Biochemist: The target is a bacterial DUF3565 domain-containing protein, possibly just one domain of it.

Target sequence: MPEYCVNKNLDSQGKNHEVHRLDQHRRKDGTFGYCRWLPKKENQVELGWHLGCAQAVQKSKREHFANSDGCFHCSEECHEG

Our starting antibody Fv, heavy chain (HC) and light chain (LC): VH: DVQLQESGPSLVKPSQTLSLTCSVTGDSVTRNFYSWIRKFPGNRLEYMGFVSDSGKTYYNPSLKSRISITRDTSKNQYYLDLNSVTTEDTATYYCANLLGEYWGQGTLVTVSA VL: DIVLTQSPATLSVTPGNSVSLSCRASQSVFSDLHWYQQKSHESPRLLIKYASTRVSGIPSRFSGSGSGTDFTLSINSVETEDFGMYFCQQVFDMPWTFGGGTKLEIK

Backbone model:
């Protein structure tokens, strides 16, 4: 059960605010560590502890950014693009 | 075959610290999240908080200044300390895993002068 | 905090009949709602997770439905061992909260 954050800044396409998990995990390429696409700490809006990215994205949409989306790399099951 | 068991005093005086132990068998406190939940007279349940597999904690804001949840990995135990208790802290206290799949039997703690 | 309102507070039923228990959330919890049973002098028992997923070992007469703010636990053909308290819990946002419970009793 990780903590999550959402990026205050839009993604590279200027479209969505991405939600990231804040724990160490096995990345898609098999390495272990934090998401490589985490924003700097000052650009993170804390979402708190959630059972999964779906809950974190919905909290972000309700409380912060309606155009919240899961990070493709650390929250792929919640990534819509 | 995961089993949890609460232990500690059944009677605590007001202003004292309520201290309980959860003993875990068949699972590891360093690999899983563990919670404390209490049930008041009148069937009201309150989620008190948890300790994570990394040792980080979450506390219900209603208890924030009074609650501490800790663990001892060598004994496979985790602990609840609730400071400055009043009669309103009288409840049955449960330990459970995070998802609520396994619960201890519960222990009634009465706060009385 | 997200408030869960359970109704009715008490439900009297003859064994063999079917019942539905209601849980209503003060805001959407999507499908992040669990159902527990608690009999006298026992610990809570998880029945349904994530609104509709029956936990392994729970009889098929128990089912859950709903999403958003309105949730239902259904018990088809109630048996004598089913009497006791039933609680819903939301796990969408911290602090996690429980409903006030429904007492299922024999009539």
């Amino acid at each position: 059960m990780p903590e999550y954050c959402v990026n205050k800044n839009l993604d590279s396409q200027g479209k969505n605010h991405e939600v990231h998990r804040l724990d160490q995990h096995r990345r898609k390429d098999g390495t272990f560590g934090y998401c490589r696409w985490l924003p700097k700490k000052e650009n993170q809006v804390e979402l708190g502890w959630h059972l999964g990215c779906a809950q974190a994205v919905q909290k972000s949409k309700r409380e912060h950014f309606a155009n919240s989306d899961g990070c493709f790399h650390c929250s792929e099951e919640c990534h819509e693009g | 075959d995961v089993q949890l068991q609460e232990s500690g005093p059944s009677l605590v005086k007001p202003s004292q610290t309520l201290s309980l132990t959860c003993s875990v068998t068949g699972d590891s406190v360093t690999r899983n999240f563990y919670s404390w939940i209490r049930k008041f007279p009148g069937n009201r349940l309150e989620y008190m908080g948890f300790v994570s597999d990394s040792g980080k904690t979450y506390y219900n804001p209603s208890l924030k200044s009074r609650i501490s949840i800790t663990r001892d990995t060598s004994k496979n135990q985790y602990y609840l300390d609730l400071n400055s208790v009043t009669t309103e802290d009288t409840a049955t206290y449960y330990c459970a895993n995070l998802l609520g799949e396994y619960w201890g039997q519960g222990t009634l703690v009465t706060v009385s002068a | 905090d997200i408030v869960l309102t359970q109704s009715p507070a008490t439900l009297s039923v003859t064994p063999g009949n079917s019942v539905s228990l209601s849980c209503r959330a003060s805001q959407s919890v999507f499908s992040d709602l669990h159902w527990y049973q608690q009999k006298s002098h026992e610990s809570p028992r998880l029945l349904i997770k994530y609104a509709s997923t029956r936990v392994s070992g729970i009889p098929s007469r128990f089912s859950g439905s709903g999403s958003g703010t309105d949730f239902t636990l259904s018990i088809n053909s109630v048996e004598t061992e089913d009497f006791g308290m039933y609680f819903c819990q939301q796990v969408f946002d911290m602090p996690w909260t429980f409903g006030g419970g429904t007492k299922l009793e024999i009539k």

Numbering runs sequentially along each chain. Where is the site?

Structural biologist: It spans target strand residues E3 and W49, loop residues M1, H50 and L51, and a helical stretch from Q55 to E63. Every structure and outcome we discuss is computed, not measured.

Biochemist: What does LC D32->E do?

Structural biologist: It ranks lower than the starting design. D32 hydrogen-bonds to target Q55 and packs against it, whereas the variant has no reliable pose. The charge is unchanged, so the extra length probably spoils the fit.

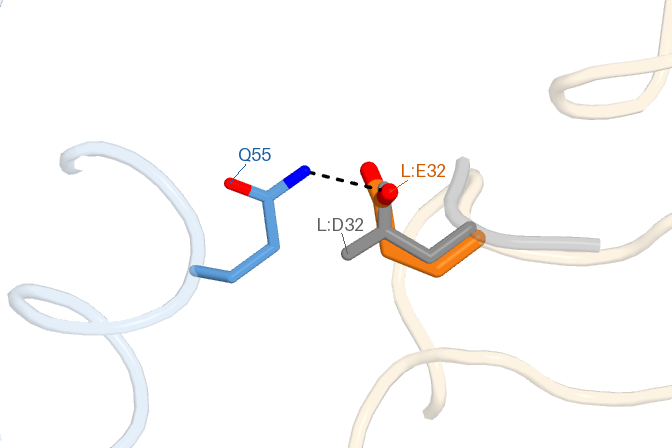
LC D32->E beside target Q55, with the old side chain gray, the new one orange and target residues blue. In every panel, a dashed line is a polar contact in that particular model; the description keeps to bonds found in a majority of the models.

Biochemist: And HC F33->Y/F50->D?

Structural biologist: A predicted loss. Both phenylalanines rest against target M1 and W49, and the variant cannot be placed confidently. Adding a hydroxyl and a charge to a hydrophobic patch may be costly, but their effects are inseparable here.

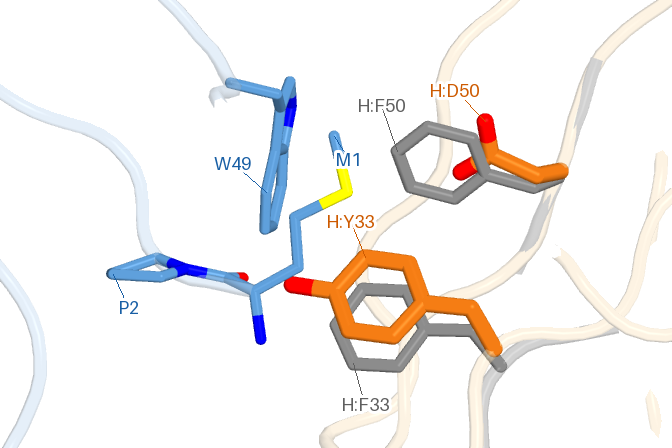
HC F33->Y/F50->D laid onto the earlier pose, with target M1, P2 and W49.

Biochemist: What about LC V55->A/V91->L?

Structural biologist: That ranks higher and becomes the incumbent. Position 55 makes no lasting target contact either way, and L91 only grazes target L51, where V91 packed. The LC F92 backbone gains a hydrogen bond to target H50, while HC K56 loses its salt bridge to target E3. The interface may settle differently, but neither substitution can be credited alone.

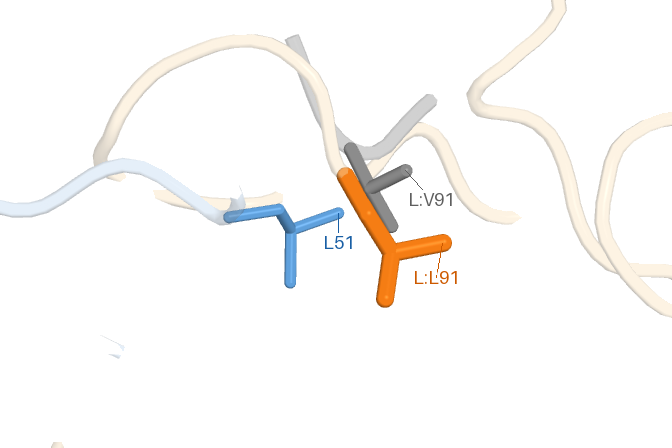
LC V91->L beside target L51.

Biochemist: How does LC Q27->R/D93->T fare?

Structural biologist: It is far inferior by the score, with no dependable pose. In the incumbent, Q27 hydrogen-bonds to target R62, and D93 forms a salt bridge with target K59. Removing an acid and adding a base plausibly suits these positive residues poorly.

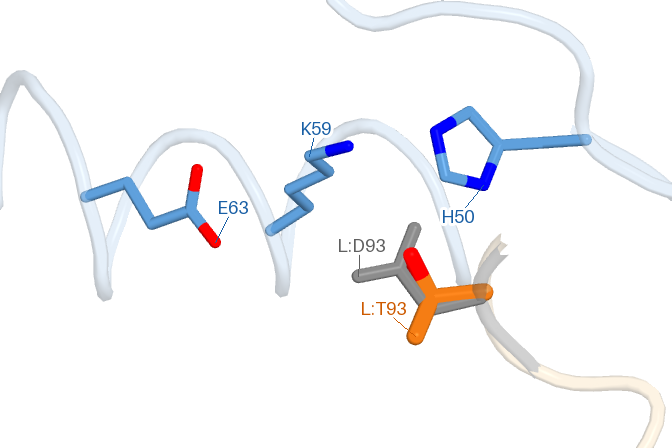
LC D93->T laid onto the earlier pose, with target H50, K59 and E63.

Biochemist: HC V29->I?

Structural biologist: The predicted effect is positive, so the incumbent takes it on. Neither residue touches the target consistently, so contacts offer no explanation. The extra carbon might support the first heavy-chain loop.

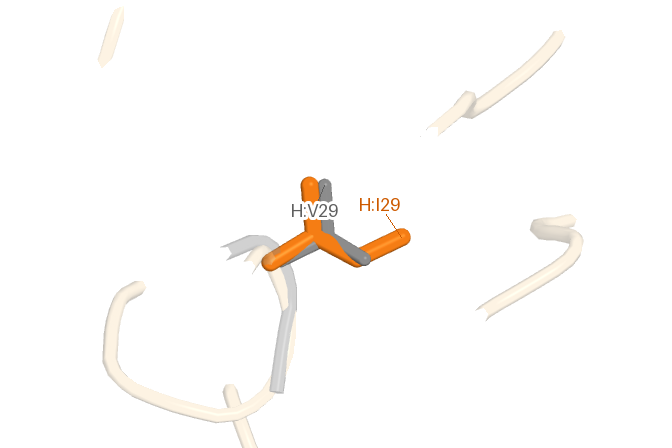
HC V29->I, with no target residue near enough to draw.

Biochemist: What happens with LC W96->F?

Structural biologist: A large predicted loss. Tryptophan reaches target M1 and L51; phenylalanine keeps only M1. LC D32 now packs against L51, but HC F50 loses M1 and HC Y58 loses target W49. The larger ring seems to hold the surrounding packing together.

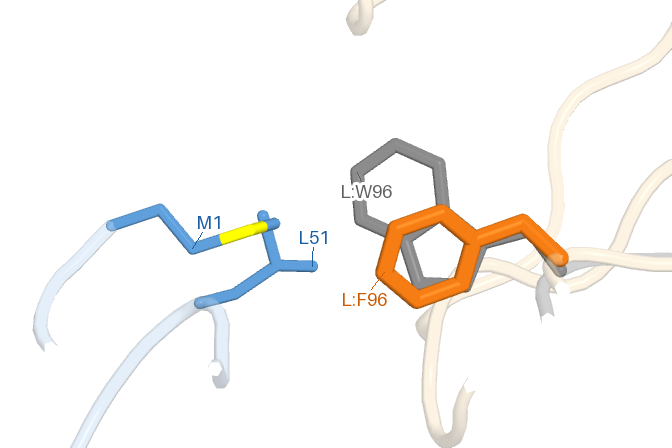
LC W96->F with target M1 and L51.

Biochemist: And HC S52->K?

Structural biologist: It ranks much lower. Serine sits against target W49, while lysine leaves the pose uncertain. There may be no room for a long side chain.

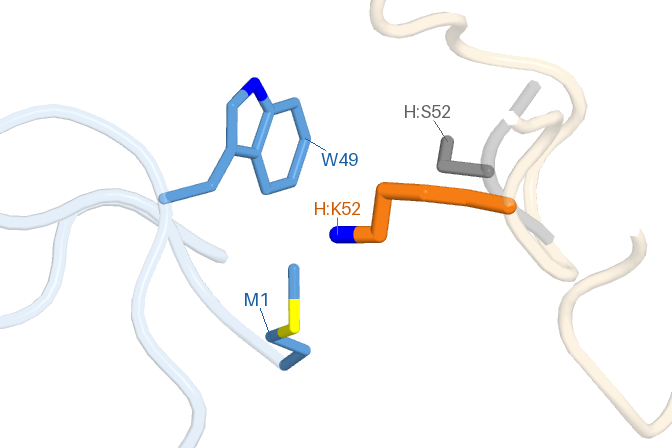
HC S52->K with target M1 and W49.

Biochemist: What of HC Y58->F/L99->A?

Structural biologist: The pair is computed to be unfavorable. Either ring at 58 packs against target W49, but alanine gives up the light touch L99 has on target L51. That hints at position 99, though this design cannot establish it.

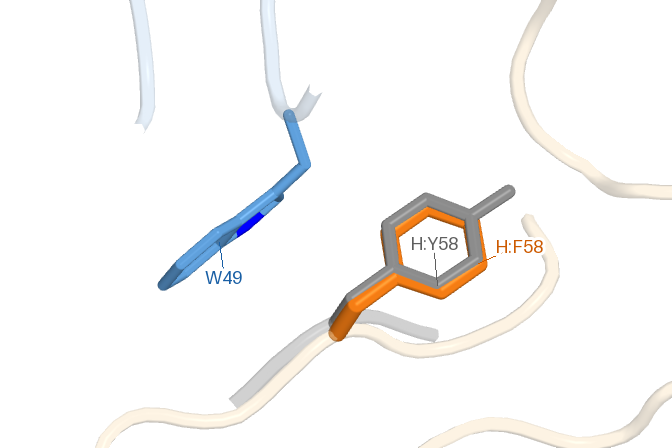
HC Y58->F beside target W49.

Biochemist: HC S52->Y/Y58->W?

Structural biologist: The predicted effect is strongly negative. Both original residues contact target W49, and no convincing pose emerges with the replacements. Enlarging both probably crowds that tryptophan.

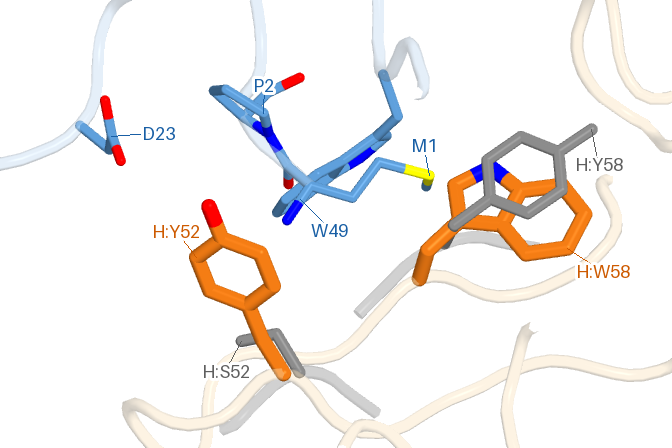
HC S52->Y/Y58->W with target M1, P2, D23 and W49.

Biochemist: How about LC D93->N?

Structural biologist: It is inferior by the score. Asparagine loses the packing and salt bridge with target K59 and merely brushes target H50 and R62. Since the shape is similar, the negative charge appears worth having, despite target E63 nearby.

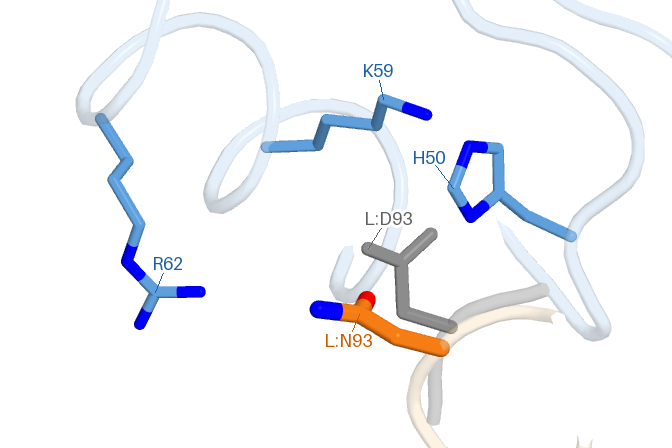
LC D93->N with target H50, K59 and R62.

Biochemist: And HC F33->L?

Structural biologist: That ranks lower. Phenylalanine lies against target M1 and W49; leucine scarcely reaches M1 and loses W49. Hydrophobicity alone seems insufficient without the broad ring.

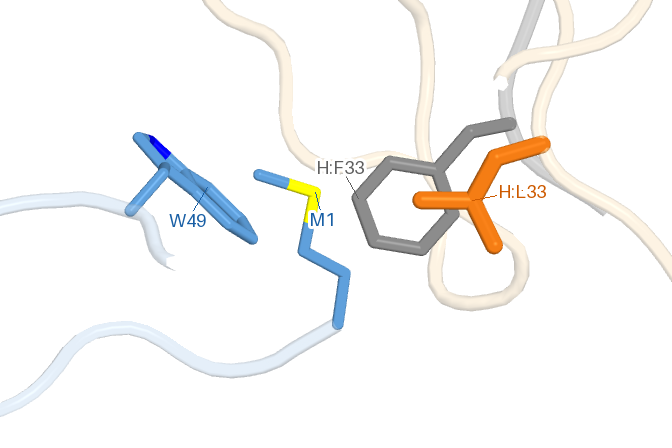
HC F33->L with target M1 and W49.

Biochemist: What about HC F33->V/LC D32->E?

Structural biologist: It is computed to be highly unfavorable, with no trustworthy pose. The substitutions alter the residues contacting target M1, W49 and Q55. D32->E already fares poorly alone, and valine is smaller than leucine, so both may contribute.

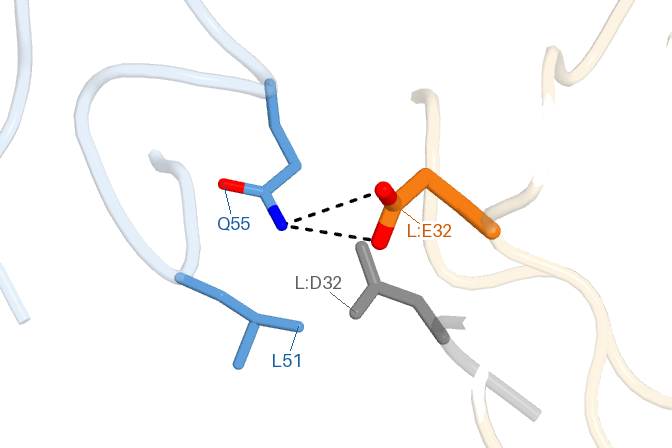
LC D32->E with target L51 and Q55.

Biochemist: HC Y58->F by itself?

Structural biologist: It ranks about level, and the incumbent keeps tyrosine. Both rings pack against target W49, so the hydroxyl looks dispensable. This points to L99->A as the cause of the earlier pair's loss.

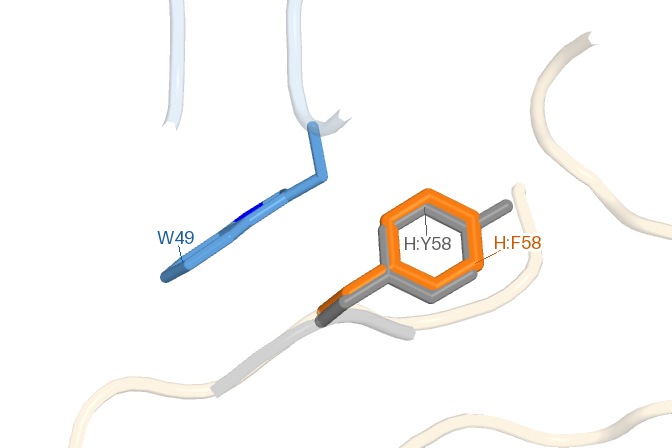
HC Y58->F next to target W49.

Biochemist: What does HC S52->R/L99->T give?

Structural biologist: A steep predicted loss. S52 contacts target W49 and L99 skims target L51, but the variant's placement is unresolved. Arginine fits the pattern of bulky residues faring badly at 52, although threonine may share the blame.

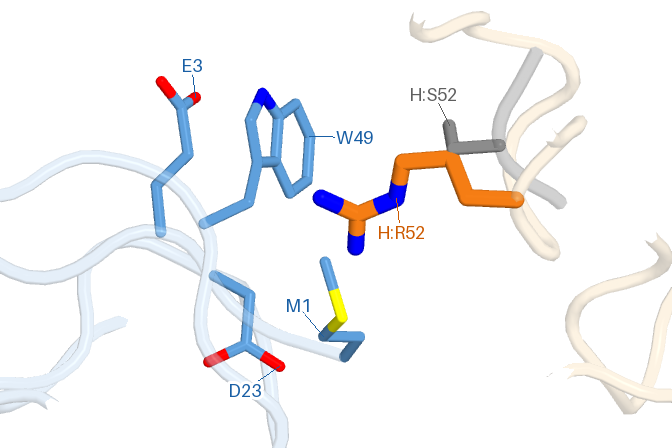
HC S52->R with target M1, E3, D23 and W49.

Biochemist: And HC Y34->W/D53->S?

Structural biologist: It is superior by the score and becomes the incumbent. Neither position holds a stable target contact before or after, so the gain is unexplained. Either substitution might influence the neighboring HC F33 or S52.

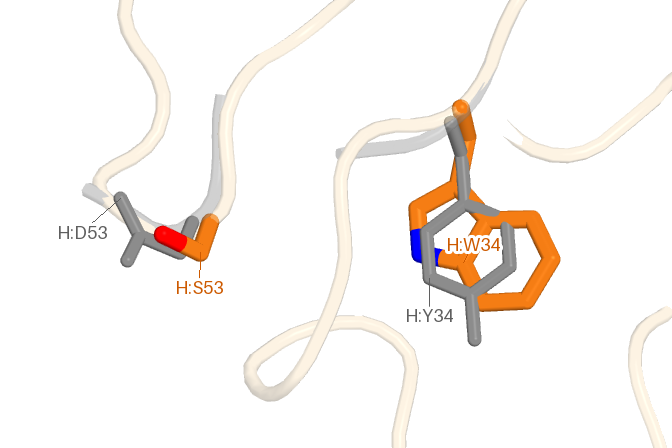
HC Y34->W/D53->S, with no target residue near enough to draw.

Biochemist: Which design is best overall?

Structural biologist: That one, carrying HC V29->I/Y34->W/D53->S and LC V55->A/V91->L. It ranks far higher than the start, with a confidently predicted interface.

Final sequences: VH: DVQLQESGPSLVKPSQTLSLTCSVTGDSITRNFWSWIRKFPGNRLEYMGFVSSSGKTYYNPSLKSRISITRDTSKNQYYLDLNSVTTEDTATYYCANLLGEYWGQGTLVTVSA VL: DIVLTQSPATLSVTPGNSVSLSCRASQSVFSDLHWYQQKSHESPRLLIKYASTRASGIPSRFSGSGSGTDFTLSINSVETEDFGMYFCQQLFDMPWTFGGGTKLEIK

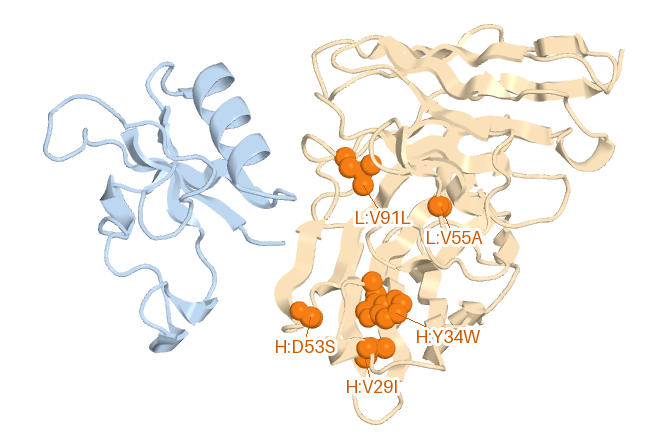
The final complex, target pale blue and binder pale orange, with side chains differing from the start as orange spheres.

Biochemist: So what does this target want from a binder?

Structural biologist: The predictions favor aromatic packing around its hydrophobic patch: phenylalanines at HC 33 and 50 against target M1 and W49, tyrosine or phenylalanine at HC 58 against W49, and tryptophan at LC 96 bridging M1 and L51. They also favor a small serine at HC 52 and leucine at HC 99. HC K56, HC L98 and LC M94 add packing but are untested.

Along the target helix, the models favor aspartate at LC 32 for Q55 and at LC 93, which finally pairs with both K59 and R62. LC Q27 hydrogen-bonds to R62, while LC F30 and F92 pack against Q58.

The predicted gains come from substitutions with little or no direct contact. That argues for varying the surroundings while avoiding bulk at HC 52, smaller side chains at HC 33 or LC 96, a longer acid at LC 32, and loss of charge at LC 93.